# Shaping a nanobody against a MerR family regulator

The target is a MerR family transcriptional regulator from Paracoccaceae.

Target sequence: MTEYFTESQTIAAVIGLSKARLAAFLNADLITSTPSVQGATFRPVDLSRLALLCDLADNFDLDGDALGVVIGLIDQLHTARFHLFAMAEAIEAEPPDLRQRVGARFVGILAV

Starting nanobody, numbered sequentially along the chain: EVQLVESGGGLVQAGGSLRLSCVASGIRLEFHLNAWYRQPPGNERDWVATIDDYTTVYADSVKGRFTVSRDNAKNTLYLQMNSLEPEDTATYYCWDDHSDIWGQGTLVTVSS

The two are predicted to dock like this:
Amino acid sequence: MTEYFTESQTIAAVIGLSKARLAAFLNADLITSTPSVQGATFRPVDLSRLALLCDLADNFDLDGDALGVVIGLIDQLHTARFHLFAMAEAIEAEPPDLRQRVGARFVGILAV
Amino acid sequence: EVQLVESGGGLVQAGGSLRLSCVASGIRLEFHLNAWYRQPPGNERDWVATIDDYTTVYADSVKGRFTVSRDNAKNTLYLQMNSLEPEDTATYYCWDDHSDIWGQGTLVTVSS
């Protein structure tokens, strides 16, 4: 069961977040809210993303366009790393002879 | 076969400390978003803290007193609880966003 947070709960939870800053992030499509009868709501993953956005904006003095580029690159890097991790886990579930053959082939591809 | 198992709960005096553990099996927590929730006796489940690879986010009621952390090598999520108050009495649950799996909970009782 995923818990949803109201706008006010989200602003209270995320250091550096204001109503104005949240509206700017939403308008720039840096974050997506979940609609409800109580207005916009946010998931735990959204709180984490907002915390990251605020941290980046404050520590590197990034504006909307630059912030969008940086968060997009972080998204791509996270996805690539997660997919590589998942592939490694899937291979680890296989018998040792298959794992060794795949590993040898992987090393061979990298040496090209 | 995916399980989250909390431990470390118990009876503690107000002002004391406890460290909760949540050991995952059947999944890897790395690259996931995880959270701690608590359910006070006779009340609804409340969010406590969220952690992923980039950020931690805390409920206002626990900021400065609780610290969430994760050891990916041990596949274990932790909650360090300091300066405990009777209002912290609850069953504490860990949660994994990716699998939407909950632990069975560990009871923390804080006495005056």

All structures, and all verdicts on whether a change strengthens, weakens or maintains binding, are computed rather than measured.

## CDR2 and neighboring Leu33

Problem: Binder Tyr54 rests against target Leu52, Ile74 and His78, hydrogen-bonding to the last, while Thr50 and Asp52 graze target Pro44 and Ser48. What does Thr50→Ser + Asp52→Ala + Tyr54→Phe do to this starting template?

Solution: Predicted affinity falls sharply. The candidate has no reliable pose, so contacts cannot show which change is responsible.

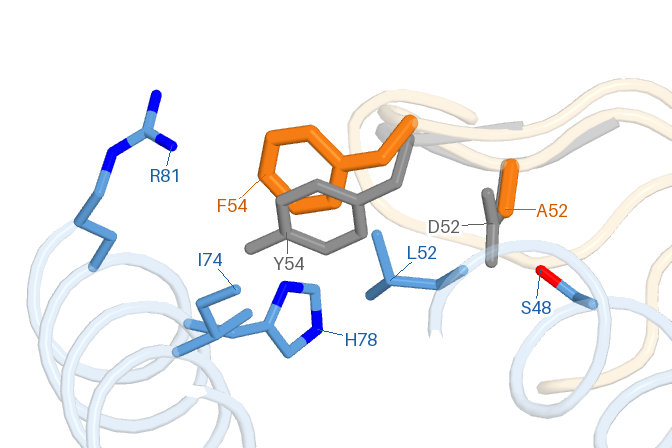
Tyr54→Phe and Asp52→Ala overlaid on the template's pose, with old side chains gray, new ones orange, and target Ser48, Leu52, Ile74 and His78 blue. The close-ups each come from a single predicted structure, whose polar contacts are dashed; some don't hold up in repeat predictions, and the text doesn't count them.

Problem: What if Tyr54→Ser alone replaces the ring lying against target Leu52, Ile74 and His78?

Solution: The calculation strongly disfavors it and finds no convincing arrangement. Serine keeps a hydroxyl but is probably too small to cover this largely nonpolar patch.

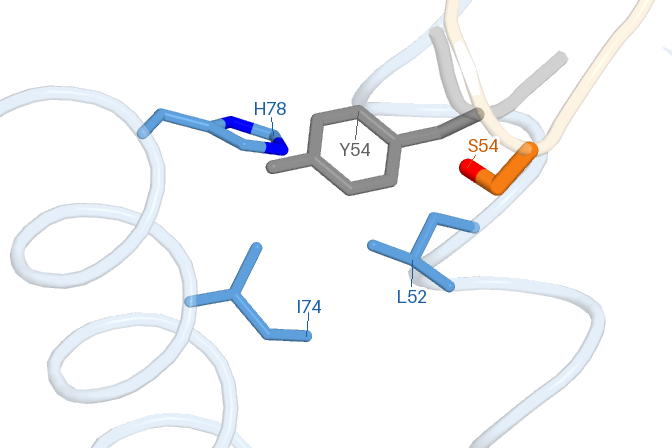
Tyr54→Ser beside target Leu52, Ile74 and His78.

Problem: In CDR1, Leu33 sits against target Pro44 and Val45. How does Leu33→His fare?

Solution: It comes out far behind in the prediction. Histidine retains only target Val45, and binder Glu30, Trp95 and Asp100 lose contacts too. A polar ring seems ill suited to this hydrophobic spot.

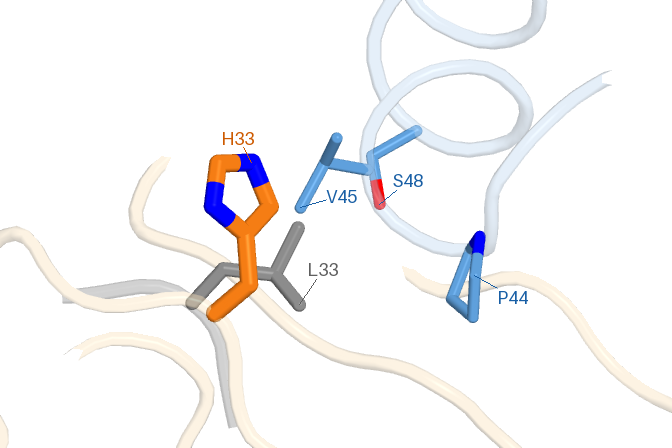
Leu33→His beside target Pro44 and Val45.

Problem: Tyr54→Arg puts a charge where the ring meets target Leu52, Ile74 and His78. What follows?

Solution: Predicted affinity falls steeply. Arginine forms a salt bridge with target Asp75, and binder Asp53 hydrogen-bonds to target His78, but these apparently cannot repay the lost ring packing.

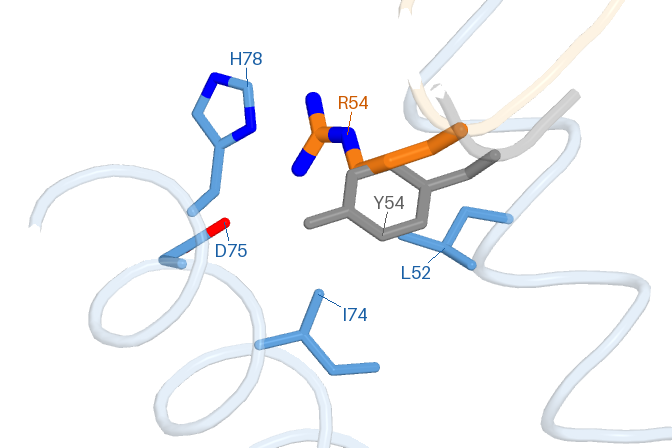
Tyr54→Arg among target Leu52, Ile74, Asp75 and His78.

Problem: Binder Asp52 and Tyr58 brush target Ser48 and Ala13, while Tyr54 covers the target's Leu52 patch. What comes of Asp52→Glu + Tyr54→Ala + Tyr58→Lys?

Solution: The candidate is heavily disfavored by the calculation, with no dependable pose. Losing the ring is a plausible cause, though not isolated here.

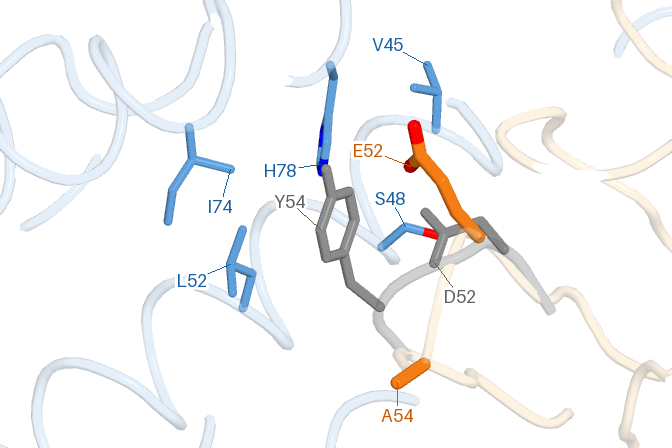
Tyr54→Ala and Asp52→Glu near target Ser48, Leu52, Ile74 and His78.

## CDR1 and CDR2 along the target's helices

Problem: Binder Phe31 contacts target His78, Arg81, Phe82 and Phe85. What is the effect of Phe31→Val?

Solution: Predicted affinity rises, and this candidate becomes the template. Valine keeps all those partners except His78. Binder Arg28 leaves target Phe85 for a backbone hydrogen bond to Glu89 and a salt bridge with Glu92, while binder Glu30 pairs with target Arg81. The smaller side chain may let the loop settle into these polar contacts.

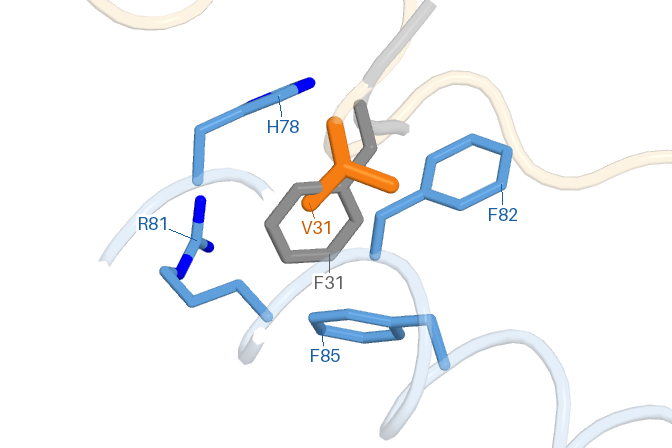
Phe31→Val against target His78, Arg81, Phe82 and Phe85.

Problem: Binder Arg28 now engages target Glu89 and Glu92, Asp52 hydrogen-bonds to target Ser48, and Tyr54 still covers its patch. How does Arg28→Gln + Asp52→Lys + Tyr54→His compare?

Solution: The prediction puts it far behind, with its placement uncertain. Three interacting side chains change together, so any could contribute.

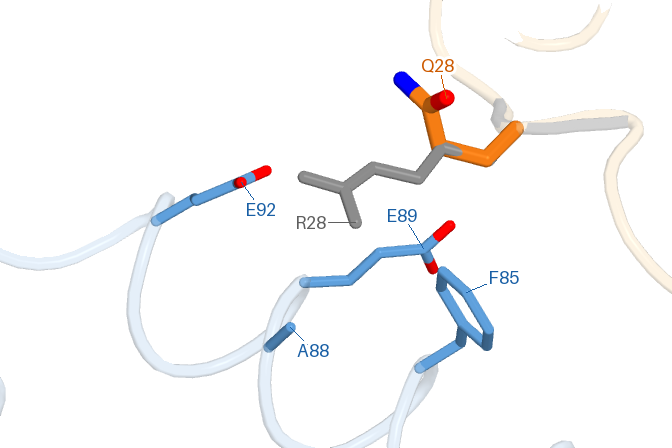
Arg28→Gln overlaid on the template's pose, near target Phe85, Glu89 and Glu92.

Problem: Binder Thr55 hydrogen-bonds to target Ser48 and touches Ala51 and Leu52, Thr50 grazes target Pro44, and Arg28 holds the two target glutamates. What about Arg28→Ile + Thr50→Leu + Thr55→Ala?

Solution: This candidate is favored by the calculation and takes over as the template. Ile28 lies against target Phe85 and Glu89, keeping the backbone hydrogen bond. Leu50 meets target Pro44 and Leu47, while Ala55 only skims target Ser48 and Ala51. Added hydrophobic packing plausibly outweighs the lost polar bonds, though no single change can take the credit.

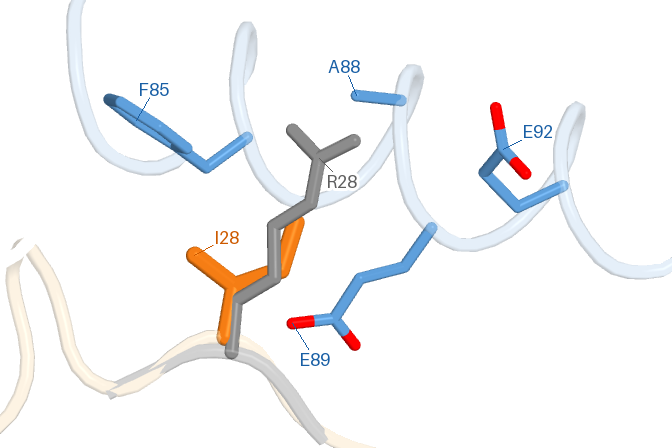
Arg28→Ile beside target Phe85, Glu89 and Glu92.

Problem: Binder Ile27 brushes target Glu89, Glu30 engages target Arg81 and Phe85, and Val57 rests on target Ala13 and Leu47. Where does Ile27→Val + Glu30→Met + Val57→Lys lead?

Solution: Predicted affinity falls greatly, and no trustworthy pose emerges. Removing a salt bridge and putting a charge against nonpolar residues could both be costly.

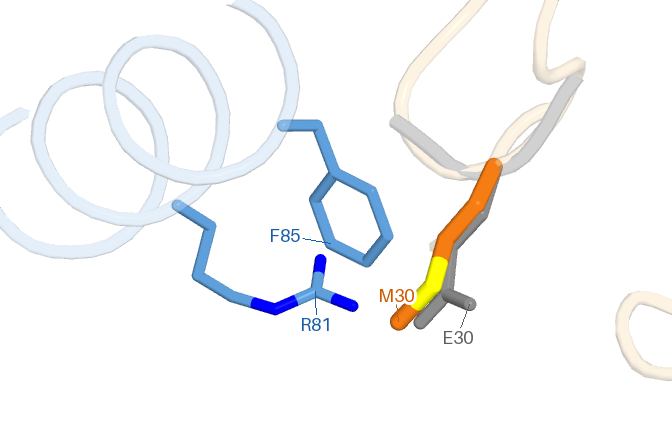
Glu30→Met overlaid on the template's pose, near target Arg81 and Phe85.

Problem: Glu30→Thr + Tyr54→Ser + Asp97→Lys alters the partner of target Arg81, the ring on target Leu52, and a CDR3 residue grazing target Thr2 and Val45. What results?

Solution: It comes out well behind in the prediction, a large loss with no settled pose. Serine at binder position 54, already damaging alone, may be explanation enough.

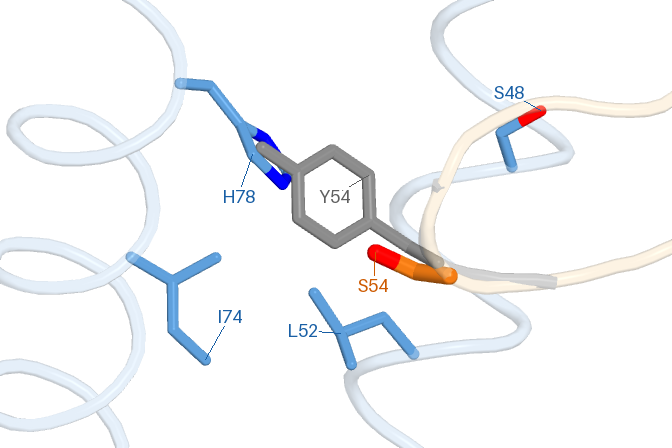
Tyr54→Ser near target Ser48, Leu52, Ile74 and His78.

Problem: Binder Val31 touches target Arg81, Phe82 and Phe85, Leu33 meets target Pro44 and Val45, and Tyr54 occupies its usual patch. How is Val31→Phe + Leu33→Gly + Tyr54→Trp judged?

Solution: The calculation strongly disfavors it. Phe31 adds target His78 and Trp54 keeps the packing without the hydrogen bond, but Gly33 makes no lasting contact and Ile28 loses target Glu89. The gap left by leucine probably contributes.

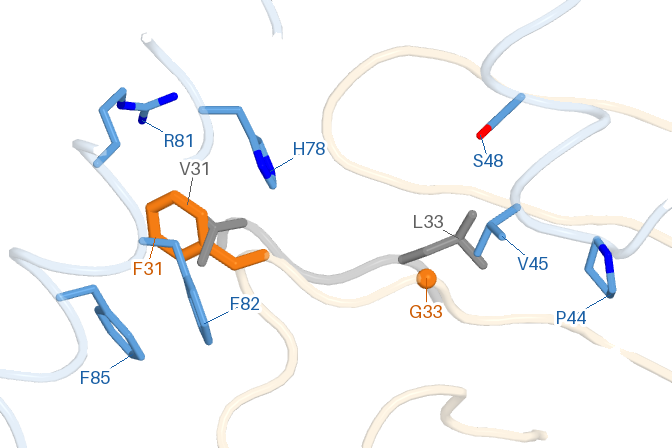
Val31→Phe and Leu33→Gly near target Pro44, Val45, His78 and Phe82.

Problem: Binder Ile28 contacts target Phe85 and Glu89, Glu30 pairs with target Arg81, and Tyr54 hydrogen-bonds to target His78. What does Ile28→Arg + Glu30→Gln + Tyr54→Phe do?

Solution: Predicted affinity holds about level, and the template stays. Arg28 forms a salt bridge with target Glu92, Gln30 keeps only target Phe85, and Phe54 preserves the ring's packing. The ring thus seems to matter more than its hydroxyl, although the new salt bridge could mask a loss.

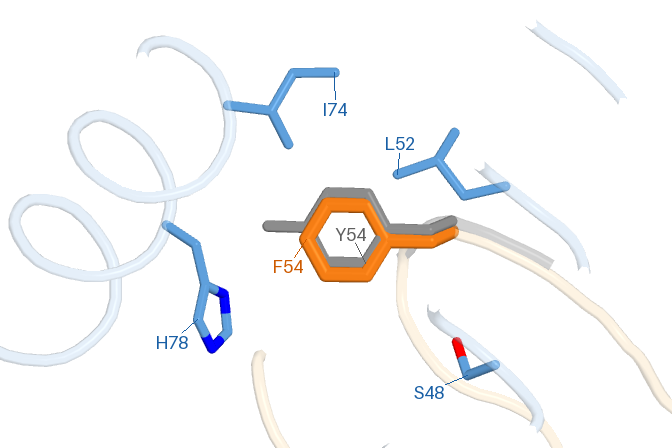
Tyr54→Phe against target Leu52, Ile74 and His78.

## The hydrophobic patches and the CDR3 edge

Problem: Binder Leu33 touches target Pro44 and Val45, Tyr54 spans target Leu52, Ile74 and His78, and Asp100 hydrogen-bonds to the backbone of target Met1. What happens with Leu33→Ile + Tyr54→Asn + Asp100→Ser?

Solution: The candidate lands far behind in the prediction. Ile33 keeps both partners, but Asn54 reaches only target Leu52 and Ser100 scarcely meets target Met1. The missing ring is again a likely contributor.

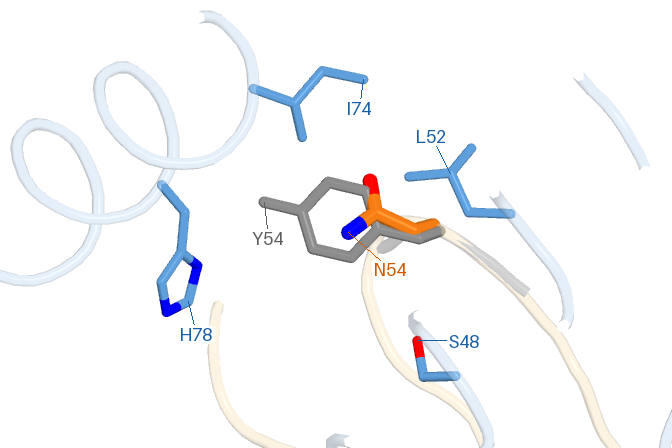
Tyr54→Asn near target Leu52, Ile74 and His78.

Problem: How does Leu33→Phe alone play out against target Pro44 and Val45?

Solution: A large fall in predicted affinity follows. Phenylalanine keeps both partners and adds target Ser48, and binder Trp102 reaches target Met1, but Tyr54 loses its hydrogen bond. The extra bulk may shift the binder, so more contacts need not mean a better fit.

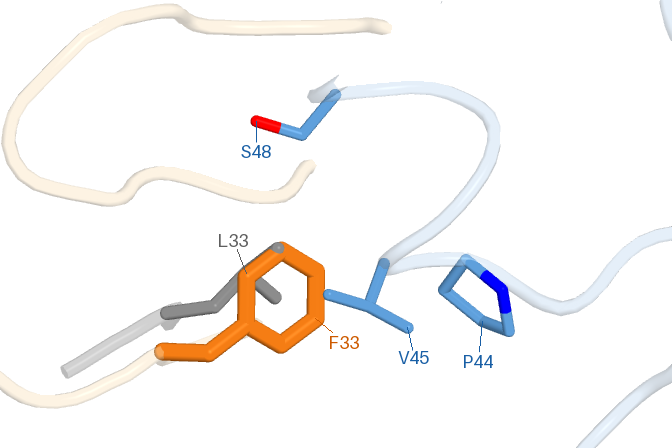
Leu33→Phe beside target Pro44, Val45 and Ser48.

Problem: Binder Ile28 and Val31 flank target Phe85, and Leu50 rests on target Pro44 and Leu47. What if Ile28→Arg + Val31→Phe + Leu50→Thr restores their starting residues?

Solution: The candidate is disfavored by the calculation. Arg28 pairs with target Glu89 and Phe31 regains target His78, but Thr50 only grazes target Pro44. Binder Glu30 and Asp53 lose their salt bridges to target Arg81, and Tyr54 its hydrogen bond. These losses likely outweigh the gains.

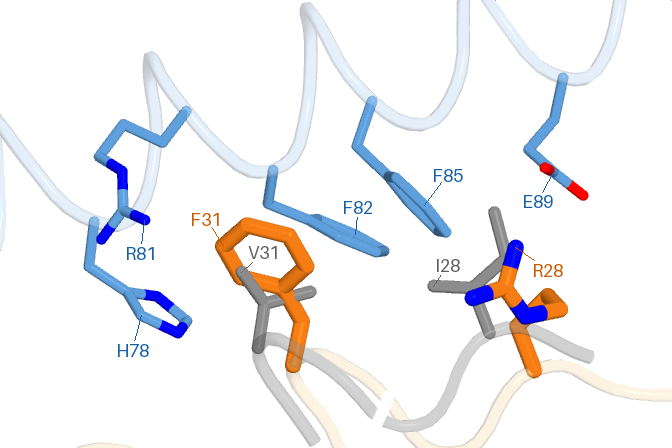
Val31→Phe and Ile28→Arg along target His78, Arg81, Phe85 and Glu89.

Problem: Binder Tyr54 bonds to target His78 within its patch, Tyr58 skims target Ala13, and Asp97 brushes target Thr2 and Val45. How does Tyr54→Trp + Tyr58→Phe + Asp97→Ser fare?

Solution: It comes out behind in the prediction. Trp54 keeps target Leu52 and Ile74 but loses His78, Phe58 stays peripheral, and Ser97 has no stable partner. Target Glu3 loses binder Tyr37 and lies near binder Asp46, so charge repulsion may add to the cost.

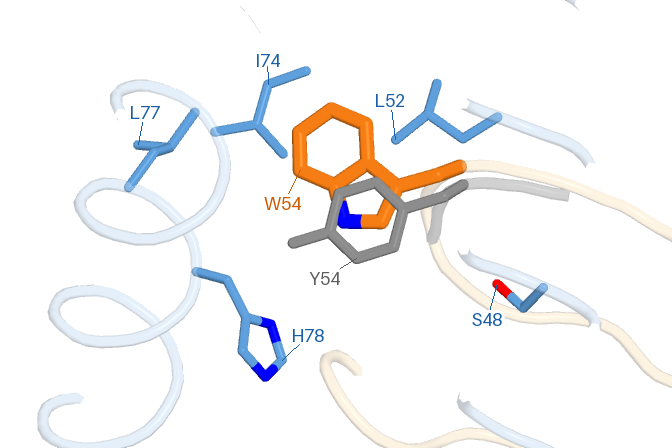
Tyr54→Trp among target Leu52, Ile74, Leu77 and His78.

Problem: Ile27→Asp + Tyr54→Leu + Asp97→Thr replaces the ring on target Leu52, Ile74 and His78, plus light contacts with target Glu89, Thr2 and Val45. What is the result?

Solution: Predicted affinity falls sharply, leaving no credible pose. Hydrophobicity alone may not suffice at binder position 54, though the accompanying changes cloud that inference.

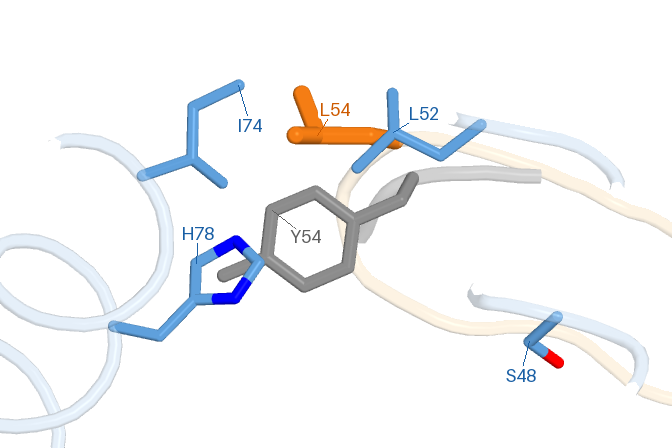
Tyr54→Leu near target Leu52, Ile74 and His78.

## The whole interface

The best design carries Arg28→Ile + Phe31→Val + Thr50→Leu + Thr55→Ala and comes out far ahead of the start in the prediction, with a confidently modelled interface.

Final sequence: EVQLVESGGGLVQAGGSLRLSCVASGIILEVHLNAWYRQPPGNERDWVALIDDYATVYADSVKGRFTVSRDNAKNTLYLQMNSLEPEDTATYYCWDDHSDIWGQGTLVTVSS

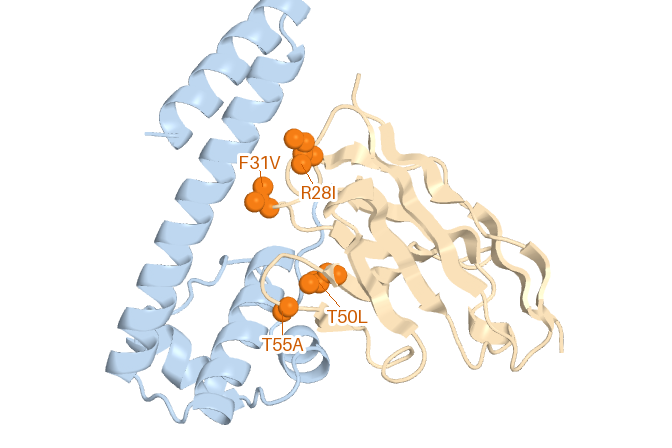
The final complex, with the target pale blue, the binder pale orange, and side chains differing from the start as orange spheres.

The predictions favor tyrosine at binder position 54, or possibly phenylalanine, against target Leu52, Ile74 and His78. They also favor leucine at 33 against target Pro44 and Val45, and compact valine at 31, with binder Glu30 and Asp53 pairing with target Arg81. Binder Ile28, Leu50 and Ala55 are favored as a group. Binder Trp47 and Val57 cover target Ala13 and Leu47, though neither is tested alone.

The calculations argue against small or charged residues at binder position 54, rings at 33, and trading the aromatic packing at 54 for a salt bridge.